The target is a dehydrogenase from Marinobacterium, or possibly one domain of it. The site is largely helical, with acidic side chains lying among aromatic and aliphatic ones, and the binder is a 72-residue minibinder that meets it with its second and third helices.

Target sequence: MKIQPKPSIVPLPAPRFLPRRTRTKLLPLEPCVTNSHAFHLNLLKIAYNNLTQQADFKDDQVESVNIEFLNQFASLVEAYEQHQPGAYDQGQDVLVRMVRSYPQYVHLVARDLFWLFGGECLHFMSDEEIGQFQQLDEALSEAEAQQHEVDYLQLRQAVLDPGSDTRH

Starting binder sequence: SEEEEHELEMKRELLLRRIAELLKKLEEKGDDENYARAASFYKRVAKVDVEEILKMERWFSFKFGAVEKKYQ

Predicted structure:
Amino acid sequence: MKIQPKPSIVPLPAPRFLPRRTRTKLLPLEPCVTNSHAFHLNLLKIAYNNLTQQADFKDDQVESVNIEFLNQFASLVEAYEQHQPGAYDQGQDVLVRMVRSYPQYVHLVARDLFWLFGGECLHFMSDEEIGQFQQLDEALSEAEAQQHEVDYLQLRQAVLDPGSDTRH
Amino acid sequence: SEEEEHELEMKRELLLRRIAELLKKLEEKGDDENYARAASFYKRVAKVDVEEILKMERWFSFKFGAVEKKYQ
């Protein structure tokens, strides 16, 4: 079911979060081996893009505090993309602020990002989640130590999907 | 309570030293991403309220345990 087109004045040719193109348009992942950095950058962009579609953030001029938060989030995405060391401080600040000031939108942020930035973000993760991501980090480290080719997404699915046997 | 806070501040110092040791190894190995993560964590451990230290210590062990083993 699709909504009949509204007046064609809004930017309708492509909503910012195209079902399939949104994920594939963010950044191309490296071939053969999906690296962790590119995976997390895509998660950041997806979260940002989804956030911009929410009522509090549409038309940027709604409230200055919301505009300021969007700019903070965008700055984080750029800093992480460019491998800036400060990105990990920025990530903690953005995610903590999101939980405290925008709890209704926290579901737009993949849990991986809380683990990625760590520190204060751990206040919002259960022991079970922490354990699962620890297992993922250990599996990645072991695969790299054995010089195996690593497809990060496949490794993540195998470790974080507790029903992996039923999924095969 | 003051004695408990003193014990937690001692744990903070020990954790900072542990992170600093890892930072040296990460720098020597050129592991820039983990260096940035650990450096960010170092700064946060230095600033958080003392009652957060036990959780920070646990997170460090969970997040960086594999990294510490990798560079032992």

All structures are computed, and each mutation's effect is inferred from a prediction rather than measured. Each mutant is made from, and compared with, the best design so far.

## Mutant 1: Serine and phenylalanine

S40E/F62R is predicted to diminish binding greatly. Binder S40 hydrogen-bonds to target D89 and Q92, while F62 rests against target I130 and Q134. The mutant has no reliable pose, but glutamate beside an aspartate and arginine against an isoleucine are both plausible mismatches.

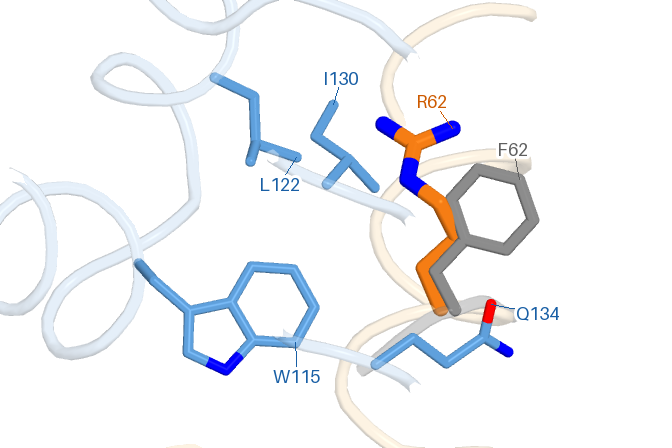
F62R is overlaid on the earlier pose near target I130 and Q134, with the old side chain gray, the new one orange and target residues blue. The close-ups each come from a single predicted structure, whose polar contacts are dashed; some don't hold up in repeat predictions, and the text doesn't count them.

## Mutant 2: Peripheral charges

E52F/K55L is expected to be a weaker binder. E52 has no lasting contact with the target, and K55 only grazes target H123. The mutant's placement is uncertain, and these sparse contacts do not explain the loss.

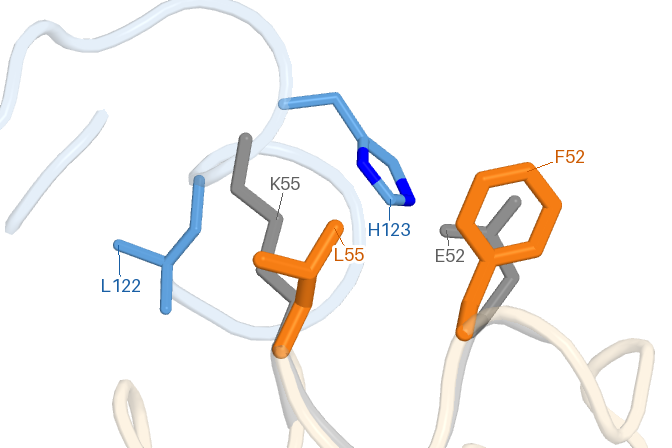
E52F and K55L are overlaid on the earlier pose with target L122 and H123.

## Mutant 3: Exchanging charges and rings

K43H/E52Y/W59K scores below the starting design. It replaces the lysine that pairs with target D89 and the tryptophan that covers target L122. Either loss could matter, although no dependable pose shows what the replacements do.

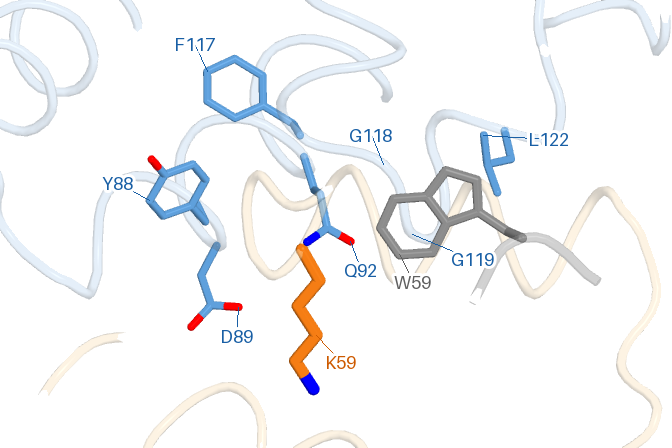
W59K is superimposed on the earlier pose near target G118, G119 and L122.

## Mutant 4: Along the second helix

A36P/R44K is expected to hurt, and leaves the binding geometry unresolved. Binder A36 fits against target P85 and Y88, and R44 forms salt bridges with target D89, D93 and E120. Proline may disturb the helix, while lysine keeps the charge but lacks arginine's broad hydrogen-bonding group.

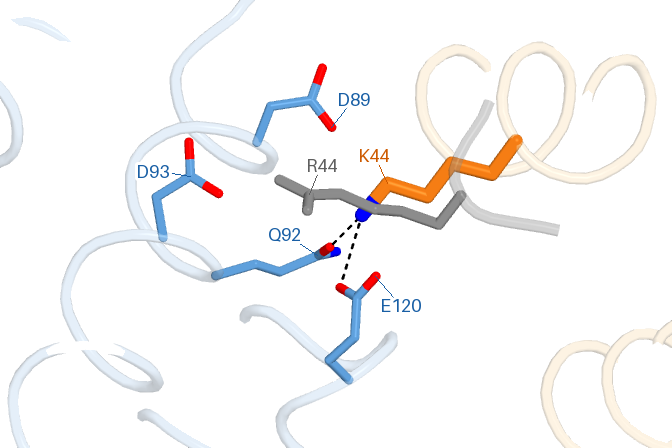
R44K is shown with target D89, Q92, D93 and E120.

## Mutant 5: Redistributing charge

E33I/R37E/F62K scores far below the starting design and cannot be placed reliably. Target Y88 originally has a hydrogen bond with binder E33 and packs against R37; both partners change here. Position 62 again puts a positive charge where target I130 would lie, another possible cause.

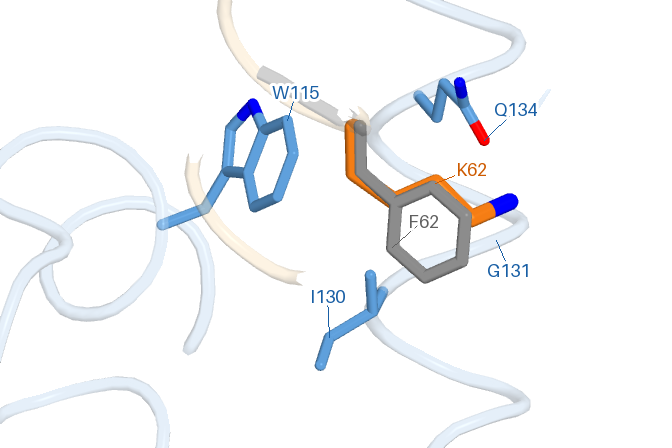
F62K is laid over the earlier pose beside target I130 and Q134.

## Mutant 6: Branched side chains

W59L/K63V is predicted to diminish binding sharply. The original side chains lie against target L122 and W115, respectively. Their shorter replacements may fail to reach these surfaces, though there is no trustworthy pose to confirm it.

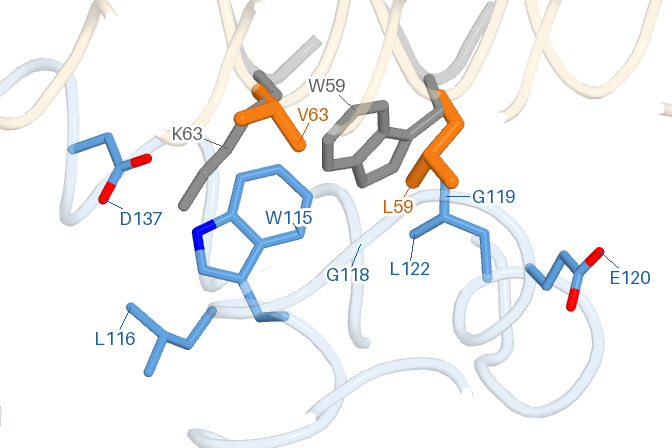
W59L and K63V are overlaid on the earlier pose near target W115 and L122.

## Mutant 7: Adjacent opposite charges

F62R/K63E is expected to be a weaker binder, with an uncertain pose. It removes the ring beside target I130 and reverses the charge beside target W115. Glutamate might also be repelled by nearby target D137.

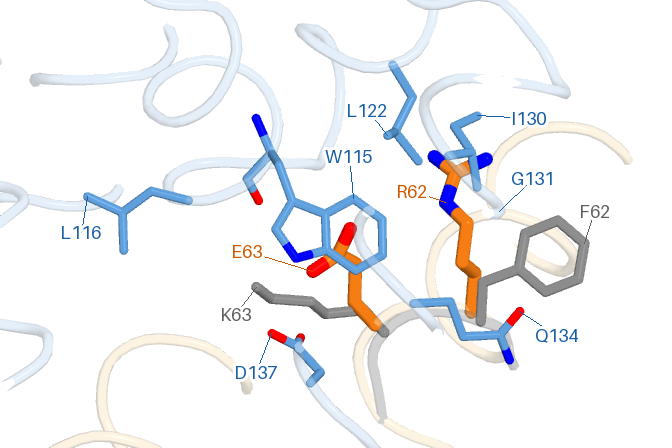
F62R and K63E are superimposed on the earlier pose with target W115, I130 and D137.

## Mutant 8: Tryptophan to tyrosine

W59Y is predicted to boost binding greatly and becomes the best design so far. Tyrosine preserves tryptophan's packing against target L122, and adds both packing and a hydrogen bond with target H123. Because it is the only mutation, the gain belongs to this position. A ring tipped with a hydroxyl seems well suited to a patch where a hydrophobic residue adjoins a polar one.

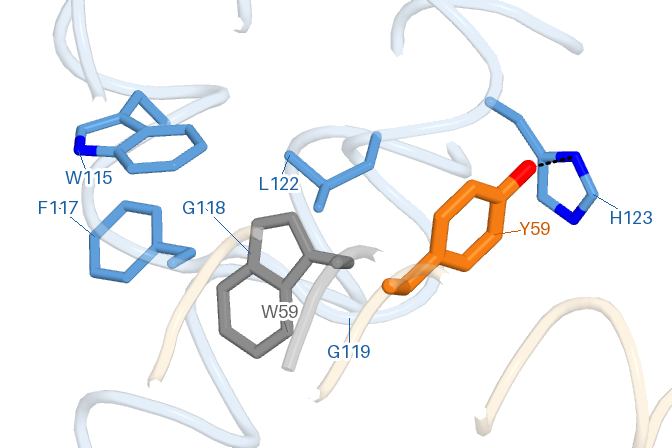
W59Y is shown with target W115, L122 and H123.

## Mutant 9: Positions 36, 37 and 70

A36T/R37K/K70L scores far below the W59Y design. Binder T36 still meets target P85 and Y88, K37 still meets Y88, and position 70 only skims the target before and after. Elsewhere, binder S40 gains a hydrogen bond to the backbone of target D89, while K43 loses its salt bridge to that residue. This loss may contribute, but the contacts single out no mutation.

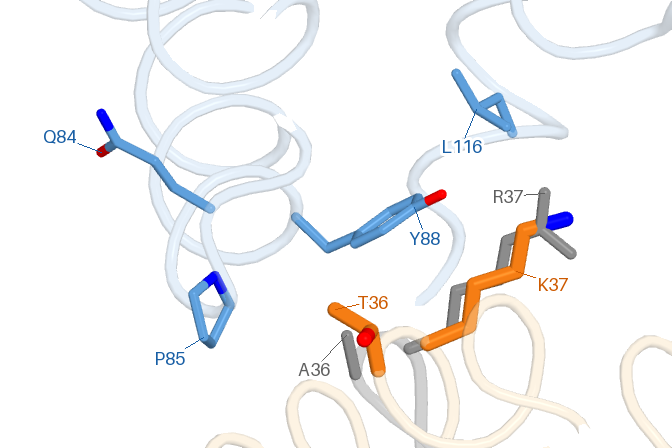
A36T and R37K appear beside target P85 and Y88.

## Mutant 10: An amide and an arginine

F62Q/K63R is expected to help, and both mutations are carried forward with W59Y. Q62 retains the packing on target I130 and the backbone hydrogen bond to Q134, so a ring is evidently dispensable here. Like the lysine in the W59Y design, R63 lies against target W115, bonds to its backbone and pairs with target D137.

Binder R37 gains a hydrogen bond to the backbone of target L116, while S40 loses its packing on target Y88 and R58 its salt bridge to target D127. These exchanges do not clearly explain the gain, and neither mutation can take sole credit.

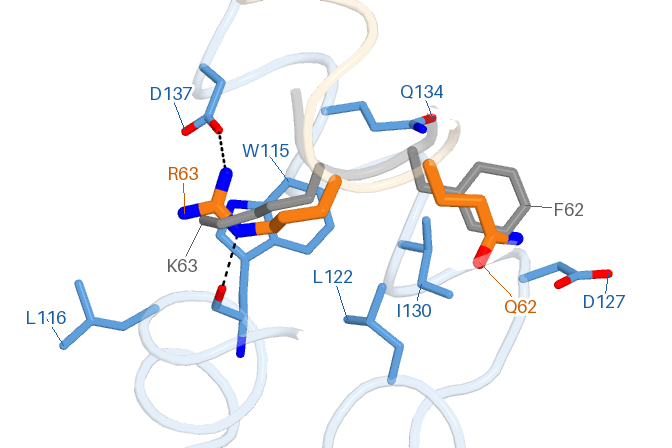
F62Q and K63R are shown with target W115, I130, Q134 and D137.

## Mutant 11: Positions 37, 61 and 67

R37K/S61P/V67L scores above the best design so far, and all three mutations are kept. K37 stays against target Y88 but gives up the hydrogen bond to target L116. Positions 61 and 67 make no persistent target contact before or after.

Binder S40 regains its packing on target Y88 and R44 now packs against target E120, while K70 loses a salt bridge to target E144. A small adjustment of the helices could be responsible, but its source is unclear.

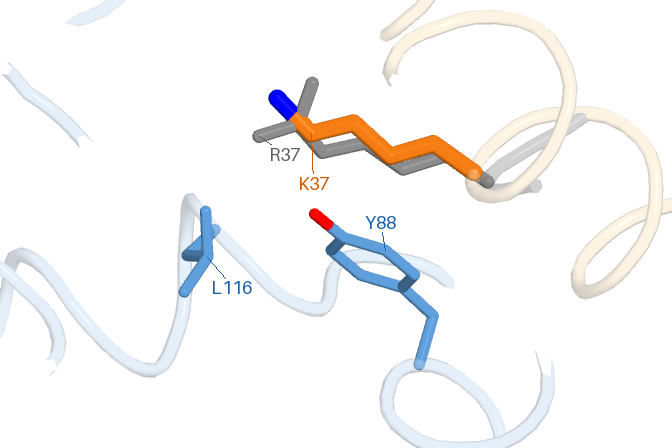
R37K appears with target Y88 and L116.

## Mutant 12: Hydrogen-bonding residues

S40H/Y59V/R63M is expected to be a much weaker binder, and no reliable pose emerges. Histidine may crowd serine's place beside target Y88, D89 and Q92. Valine cannot reproduce tyrosine's hydrogen bond to target H123, nor methionine the salt bridge to target D137.

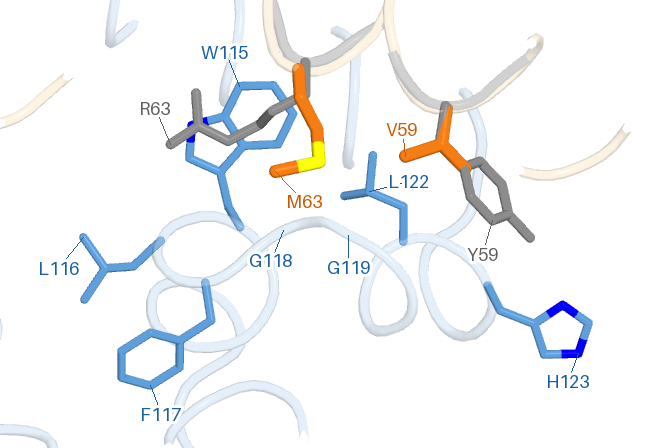
Y59V and R63M are overlaid on the earlier pose near target W115, L122 and H123.

## Mutant 13: Close chemical relatives

R44K/Y59F is predicted to diminish binding greatly. Of arginine's network with target D89, Q92, D93 and E120, lysine keeps only the salt bridge to D93. Phenylalanine still packs against target L122 and H123, but loses the hydrogen bond. Conserving charge and ring shape together is apparently not enough.

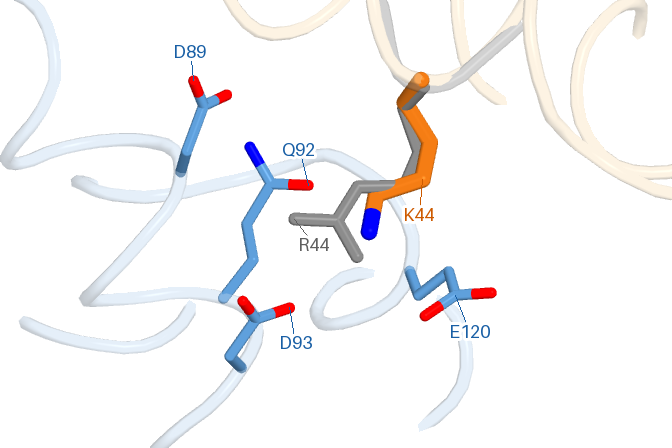
R44K is drawn among target D89, Q92, D93 and E120.

## Mutant 14: The interface edges

E33W/K70G is expected to hurt considerably, leaving the pose uncertain. It replaces the residues that hydrogen-bond to target Y88 and S141, respectively. Tryptophan's bulk or glycine's tendency to loosen a helix could add to the cost.

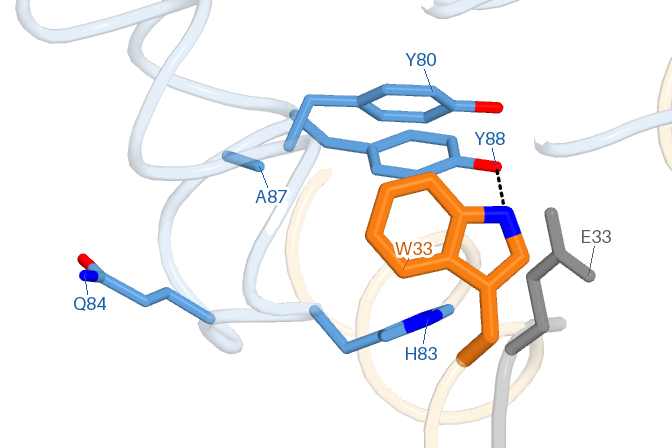
E33W is shown near target Y80, Q84 and Y88.

## Mutant 15: The hydroxyl groups

S40H/Y59L scores far below the best design so far and has no dependable placement. As in mutant 12, histidine may be too bulky beside target D89 and Q92, while an aliphatic side chain at 59 cannot hydrogen-bond to target H123. The two effects cannot be separated.

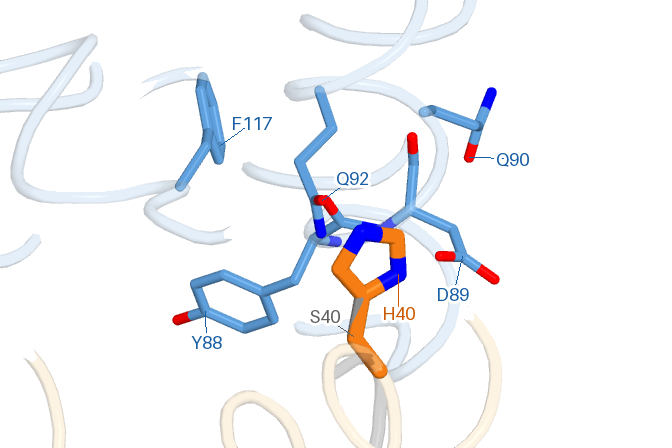
S40H is laid over the earlier pose beside target Y88, D89 and Q92.

## Mutant 16: Arginine to glutamine

R44Q is predicted to diminish binding sharply. Glutamine keeps a hydrogen bond to target Q92, packs against Q92, G119 and E120, and bonds to the E120 backbone. The salt bridges all disappear, however, suggesting that neutral contacts cannot replace arginine's pairing with this acidic cluster.

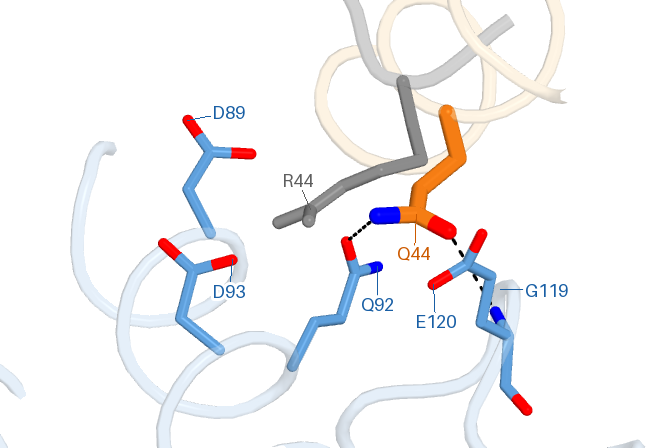
R44Q is shown with target D89, Q92, D93, G119 and E120.

## What the target favors

The best design overall is mutant 11, which carries R37K/W59Y/S61P/F62Q/K63R/V67L and is expected to be a much stronger binder than the start.

Final binder sequence: SEEEEHELEMKRELLLRRIAELLKKLEEKGDDENYAKAASFYKRVAKVDVEEILKMERYFPQRFGALEKKYQ

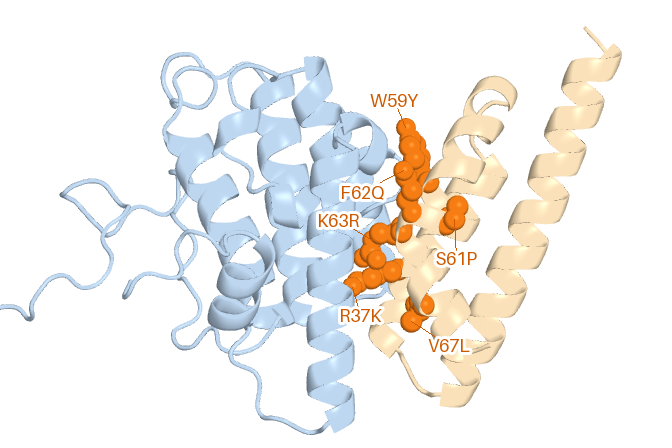
The final complex shows the target in pale blue and the binder in pale orange, with side chains that differ from the start as orange spheres.

The predictions most clearly favor arginine at binder position 44, spanning target D89, D93 and E120, and tyrosine at 59, combining packing on target L122 with a hydrogen bond to H123. Single mutations support both choices.

The other preferences come from combined mutations and are less certain. On the binder's second helix, they favor small residues at 36 and 40, glutamate at 33 and lysine or arginine at 37 beside target Y88, and lysine at 43 opposite target D89. On the third, they favor an uncharged residue at 62, a long positive side chain at 63, and lysine at 70. The predictions argue against replacing R44, enlarging position 40, putting a positive charge at 62, or removing the aromatic ring at 59.